# Editing a nanobody against a Deinococcus metal-dependent hydrolase

Target, a metal-dependent hydrolase from Deinococcus: MTRGELLVTVKRQERAETVVTRWMRQRAAAVLTERMQVCLERVAPFSIQHDGAFQLRRMTTRWGSCTRGGRLIFNPLLVQAPKDCIDYVLIHELCHTRDFGHSSSYYALLGRILPGWKQLRSRLNRVVEMTHHVSPG

Starting nanobody, numbered sequentially along the chain: QVQLVESGGGLVQPGGSLRLSCVASGFTISDYSMNWFRQAPGKEREFVAGVFVNGGSTYYADSVKGRFTVSRDDAKNTVYLQMNSLKPEDTGVYYCKRTVPGSPDELWGQGTQVTVSS

Folding the sequences together gives this model.
Amino acid sequence: MTRGELLVTVKRQERAETVVTRWMRQRAAAVLTERMQVCLERVAPFSIQHDGAFQLRRMTTRWGSCTRGGRLIFNPLLVQAPKDCIDYVLIHELCHTRDFGHSSSYYALLGRILPGWKQLRSRLNRVVEMTHHVSPG
Amino acid sequence: QVQLVESGGGLVQPGGSLRLSCVASGFTISDYSMNWFRQAPGKEREFVAGVFVNGGSTYYADSVKGRFTVSRDDAKNTVYLQMNSLKPEDTGVYYCKRTVPGSPDELWGQGTQVTVSS
Repeated sequence: MTRGELLVTVKRQERAETVVTRWMRQRAAAVLTERMQVCLERVAPFSIQHDGAFQLRRMTTRWGSCTRGGRLIFNPLLVQAPKDCIDYVLIHELCHTRDFGHSSSYYALLGRILPGWKQLRSRLNRVVEMTHHVSPG
Repeated sequence: QVQLVESGGGLVQPGGSLRLSCVASGFTISDYSMNWFRQAPGKEREFVAGVFVNGGSTYYADSVKGRFTVSRDDAKNTVYLQMNSLKPEDTGVYYCKRTVPGSPDELWGQGTQVTVSS
């Protein structure tokens, strides 16, 4: 609990966070690849065509994003959420590859693919509150 | 040098078939998701078919589902696209793509031309 303990803890925490971050990224890539297969099958009837490629990026306020060119980006911490919440985020971003600029049209599409999406969003928001203070620091 | 080389394109009549090959060198395809894209003149590249890493599922664009089959042969380090019941709309340059899960890294082949014309 002394200052010496804090210095040793910070040094160990930095290396442990690096190793954990590498493990978490490898884990996230594997989990999200598996869930992407499921989600691509689910969105296919709605004319959403995507190769399933994505990159991982730590983001402080988002679980996922879609660039204008259709590149998908996910927070590696997303894999700590329940499976149905993970699928919600994947489908949310996949929908943006087809309906990027129309808010009402977008939610109509999302609602057809995932009728219970509002409940999933609410549950995911509670997960964010629980993990909000996890920072790479 | 890592690279992907596509082959098997050509001129074919509507209703015909072609089998495309994508041979990888400098890496082992078993560790990657492998995809086919195509590009018609004046259009953006579009996704056609893919096979996920580690014997994962195959998936297809709606326009080719039921007509095209993607497969892999790890012993030959090769991905195939069997194209049946070809239509003029299938005309374009077909590209093989390697995807690294969770990474922005992309590797593309140079493409092979498929022309479906009566």

All structures and effects on binding here are a model's predictions, not measurements.

## CDR3 position 99 and the target's helical face

So here's the deal with the T99P design: it was predicted to bind far worse than the parent sequence. Binder Thr99 in CDR3 had rested against target Ala53, and with proline no reliable complex emerged. Proline restricts the backbone and lacks an amide hydrogen, so it may have distorted the loop.

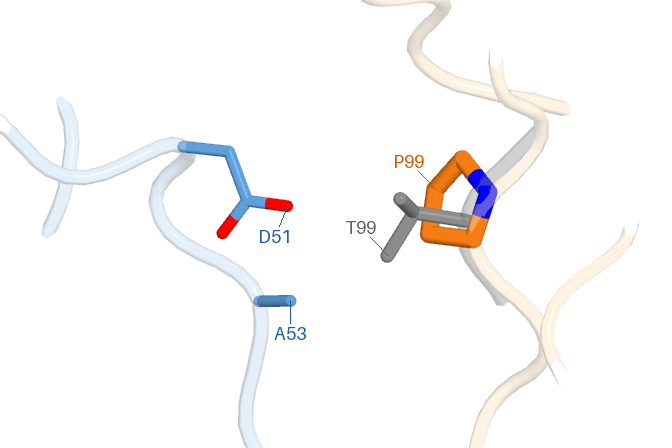
T99P overlaid on the parent pose near target Asp51 and Ala53, with the old side chain gray, the new one orange and target residues blue. In every panel, a dashed line is a polar contact in that particular model; a bond that most other predictions lack is treated as absent in the text.

With F52G in the binder, the modelled complex was much less stable. Binder Phe52 in CDR2 had lain across target Thr33, Met36, Gln37 and Leu40, a largely nonpolar helical patch. Glycine has no side chain to cover that surface, which probably explains why the model could not place the binder.

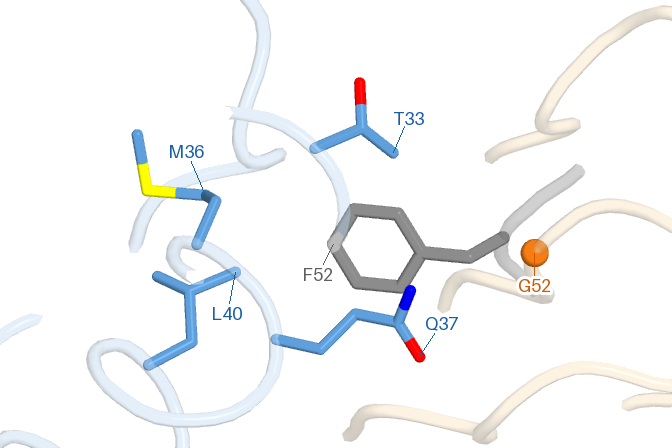
F52G overlaid on the parent pose, with target Thr33, Met36, Gln37 and Leu40.

In simulations, N35Y+F52H bound far less favorably than the parent sequence, with no dependable pose. Histidine put a smaller, more polar ring on the helical patch, while tyrosine added bulk where binder Asn35 in CDR1 had just grazed target Asp51. Either edit could have been responsible.

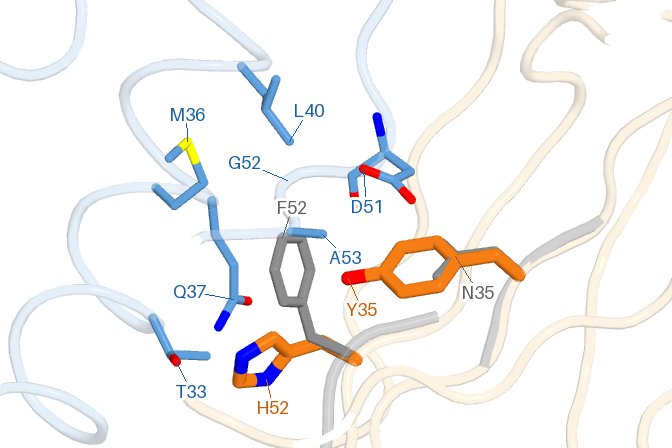
N35Y+F52H overlaid on the parent pose, with target Met36, Leu40 and Asp51.

Put simply, F52K+S57I was expected to make the binder stick much less tightly. Lysine brought a charge to the nonpolar patch, and isoleucine removed the hydroxyl of binder Ser57 in CDR2, which had hydrogen-bonded to target Gln37 through both side chain and backbone. No convincing arrangement was found, and the two effects could not be separated.

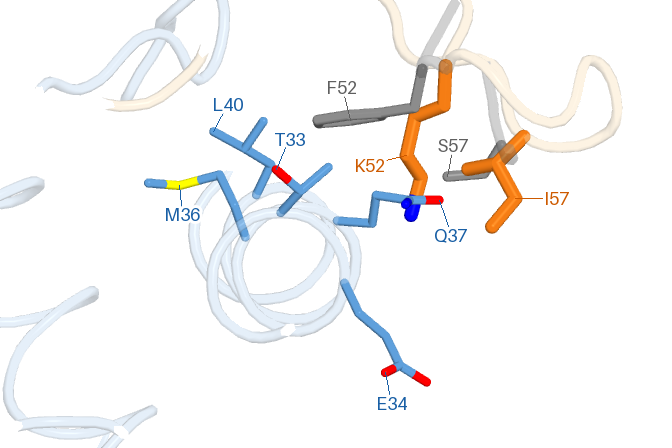
F52K+S57I overlaid on the parent pose, with target Met36, Gln37 and Leu40.

F52L+P101L came out as a large predicted regression, without a settled pose. Leucine kept binder position 52 hydrophobic but gave up the flat ring. Binder Pro101 in CDR3 had only brushed target Ala29, Thr33 and Phe54, though it may have shaped the loop. Every design lacking Phe52 fared badly, but only glycine was tested alone.

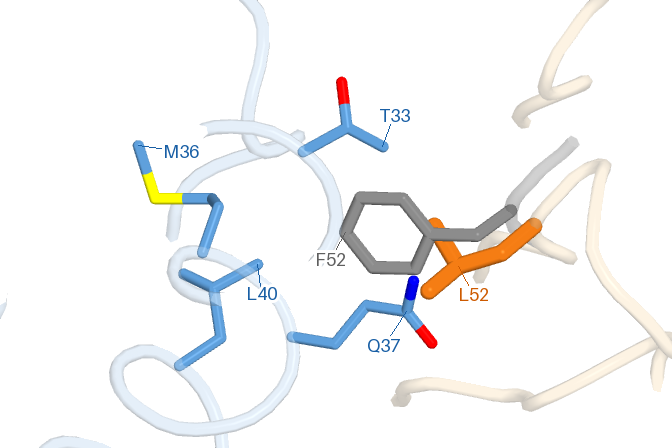
F52L overlaid on the parent pose, with target Thr33, Met36, Gln37 and Leu40.

## The target's Asp51 loop and the CDR3 prolines

The deal with Y59V was that it bound worse in the model. Binder Tyr59 in CDR2 had packed against target Leu40 and Asp51 and hydrogen-bonded to the Asp51 backbone. Valine kept only the Leu40 contact, presumably being too short to reach the loop. A new hydrogen bond from binder Asp62 to target Gln49 did not make up the difference.

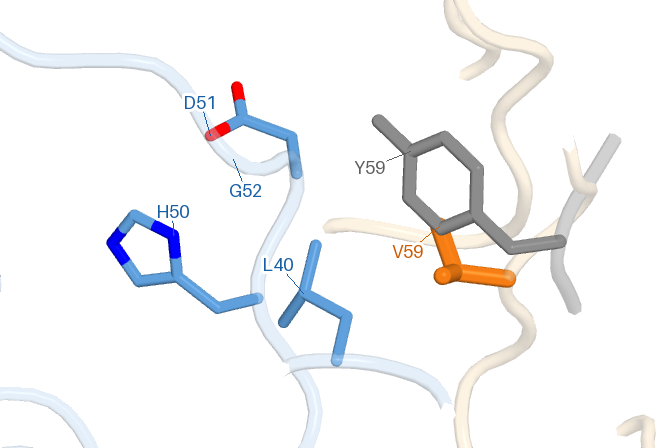
Y59V, with target Leu40, His50, Asp51 and Gly52.

Once the binder acquired Y59K+P101L, the predicted complex was far less stable and had no clear geometry. Lysine might seem a natural partner for target Asp51, but Tyr59 had used ring packing and a bond to that residue's backbone. The loss of binder Pro101 may also have contributed.

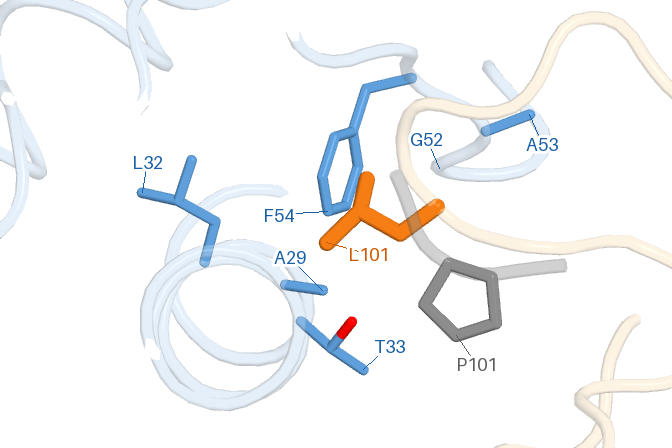
P101L overlaid on the parent pose, with target Ala29, Thr33 and Phe54.

When simulated alone, N35Y bound much less favorably than the parent sequence. Binder Asn35 had made only marginal contact with target Asp51, yet tyrosine left the binder without a trustworthy placement, perhaps by crowding that loop. This edit was therefore sufficient to explain the N35Y+F52H result, leaving the histidine's effect unknown.

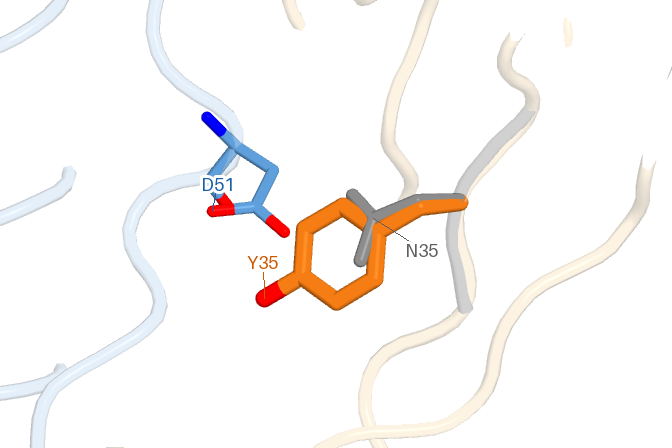
N35Y overlaid on the parent pose, with target Asp51.

In short, P101G+P104A was predicted to loosen the binder's hold greatly. Besides the light contacts of Pro101, binder Pro104 had leaned on target Gln55. Removing both rings probably made CDR3 more flexible, and no well-defined complex remained. Neither edit could be blamed individually.

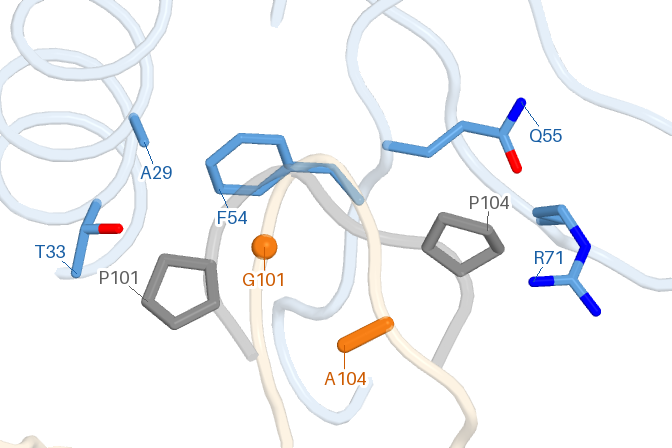
P101G+P104A overlaid on the parent pose, with target Thr33, Phe54 and Gln55.

## The target's acidic residues and the binder's CDR1

S57R+K97R registered as a predicted improvement. Binder Arg57 kept the serine's backbone hydrogen bond to target Gln37, traded the side-chain bond for packing against Gln37 and Glu41, and formed a salt bridge with Glu41. In CDR3, binder Arg97 preserved the lysine's salt bridge to target Asp51 and added packing there. Arginine's reach and broad charged tip suit carboxylates, although each edit's share was unknown. Both were carried forward in the parent sequence.

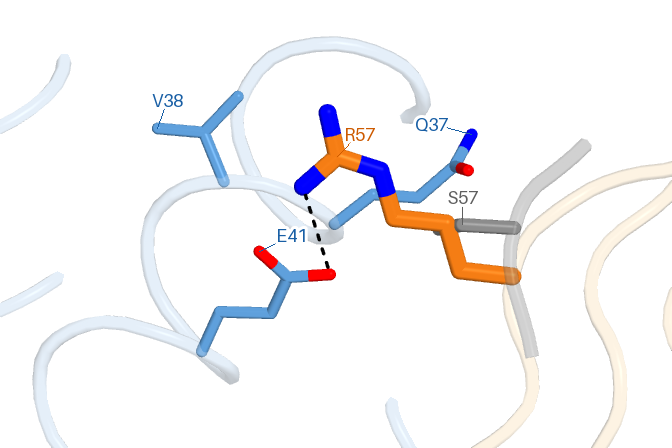
S57R, with target Gln37, Val38 and Glu41.

Here's how S33T went: it was predicted to bind better than the updated parent sequence, and it was kept. Neither serine nor threonine at this binder CDR1 position touched the target consistently, so the contacts did not explain the gain.

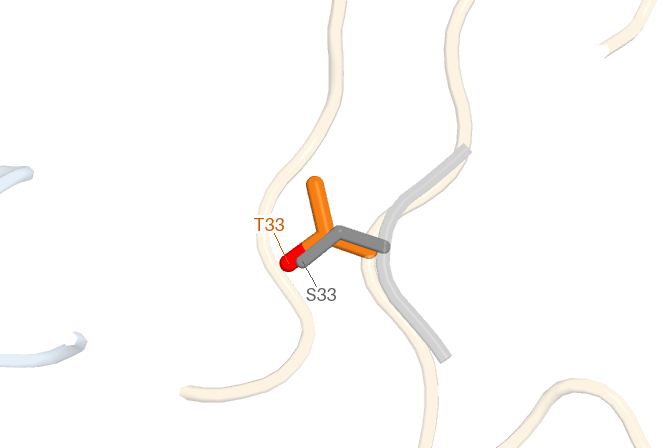
S33T, with no target residue close enough to be drawn.

## CDR3 along the target's strand, and nearby positions

Given T99V+G102D, the computed complex was far less stable. Binder Thr99 now only skimmed target Ala53, while Gly102 made backbone-to-backbone hydrogen bonds with target Phe54 and Leu56. No credible pose survived. Aspartate may not have fitted that close pairing, though losing the threonine hydroxyl could also have mattered.

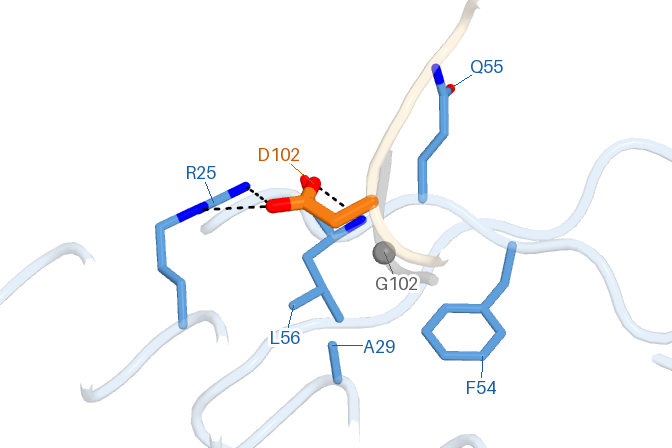
G102D, with target Arg25, Phe54, Gln55 and Leu56.

In the simulated complex, S103F bound far less favorably than the parent sequence. Binder Ser103 had continued the pairing with a backbone hydrogen bond to target Phe54. Phenylalanine could in principle make the same bond, so the lack of a reliable pose suggested that its bulk, or the lost hydroxyl, upset the loop.

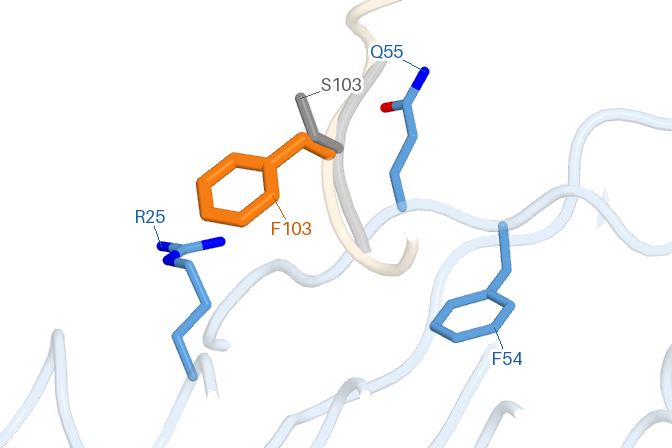
S103F, with target Arg25, Phe54 and Gln55.

Simply put, R97W+P104L made the binder stick far less tightly in the prediction, and its position became uncertain. Tryptophan could not replace binder Arg97's salt bridge to target Asp51, and leucine removed the proline that had sat against target Gln55. The lost charge was a plausible cause, but it was not isolated.

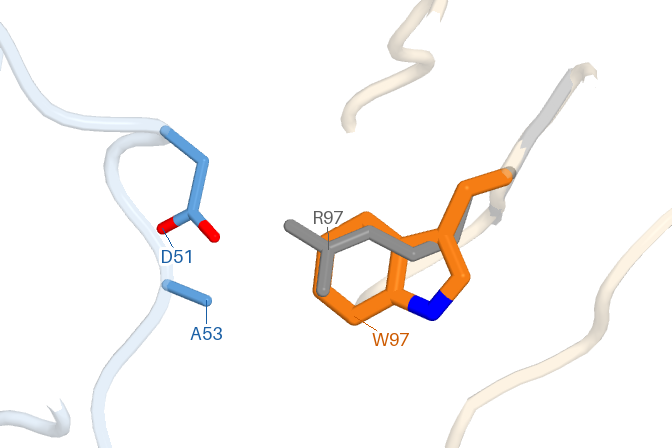
R97W overlaid on the parent pose, with target Asp51 and Ala53.

Y59K alone went down as a large predicted regression. In this parent sequence, binder Tyr59 covered target Leu40, Asp51 and Gly52 and still bonded to the Asp51 backbone, whereas lysine yielded no convincing complex. Together with the milder loss from valine, this suggested that nonpolar contact with Leu40 helped and that tyrosine's ring and hydroxyl added more.

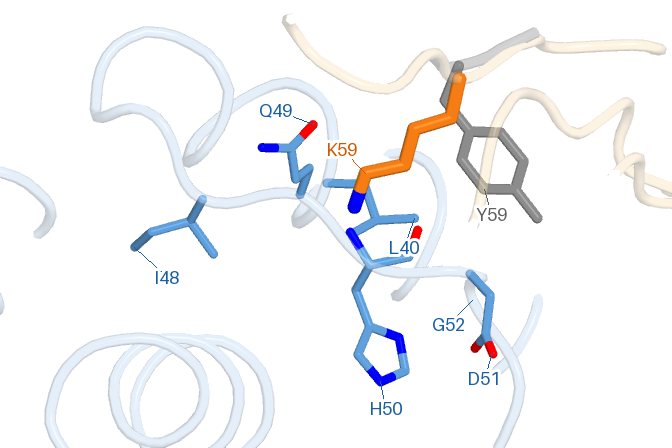
Y59K overlaid on the parent pose, with target Leu40, Asp51 and Gly52.

And here's the deal with D31T+V100R: it was predicted to bind better, and both edits were kept. Binder position 31 in CDR1 had no lasting target contact before or after, and Arg100 in CDR3, like the valine, only grazed target Phe54. Elsewhere, binder Phe52 gained packing with target Gly52, Pro101 settled against target Phe54, and Asp62 gained a hydrogen bond to target Gln49. The benefit may have been indirect and could not be assigned to either edit.

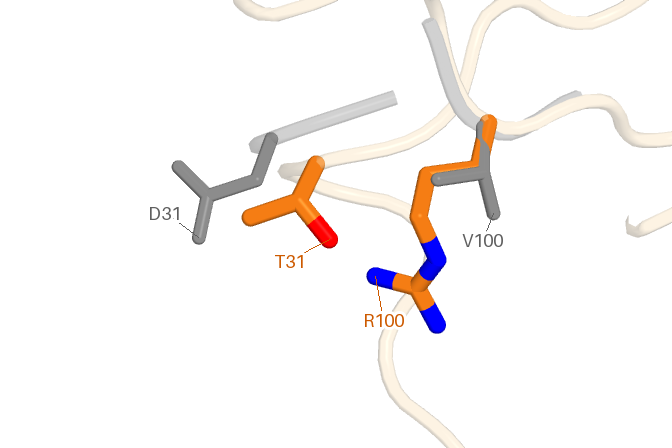
D31T+V100R, with no target residue close enough to be drawn.

## The whole interface

The best design carried D31T+S33T+S57R+K97R+V100R and was predicted to bind far better than the starting nanobody, with a confidently modelled interface.

Its sequence: QVQLVESGGGLVQPGGSLRLSCVASGFTISTYTMNWFRQAPGKEREFVAGVFVNGGRTYYADSVKGRFTVSRDDAKNTVYLQMNSLKPEDTGVYYCRRTRPGSPDELWGQGTQVTVSS

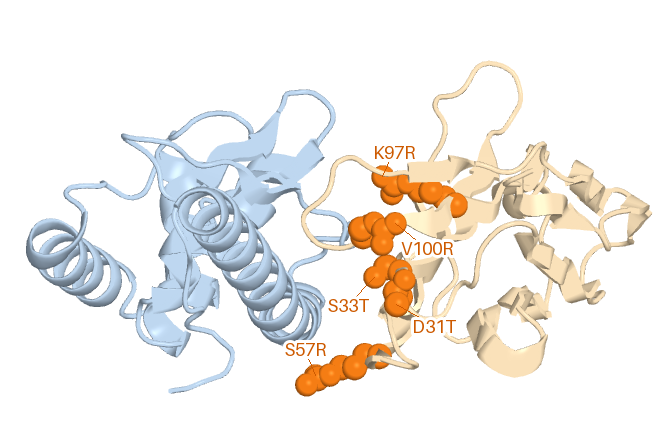
The final complex, with the target pale blue, the binder pale orange and the side chains that differ from the start as orange spheres.

On the target's helix, the predictions favored aromatic cover: binder Phe52 over Thr33, Met36, Gln37 and Leu40, and binder Tyr59 spanning Leu40 and the Asp51 loop. They also favored arginines at binder positions 57 and 97, tested as a pair, facing target Glu41 and Asp51.

Target Asp51 was a hub, also met by binder Asn35 and the framework residues Phe37 and Phe47. Binder Asp62 bonded to target Ser47 and Gln49, and binder Glu106 formed a salt bridge with target Arg71. Of these binder positions, only 35 was varied.

Along target Phe54 to Leu56, the predictions favored small binder residues, Gly102 and Ser103, for backbone pairing, flanked by Pro101 and Pro104. They argued against proline at binder position 99, bulky aromatics at 35 or 103, and giving up the rings at 52 or 59.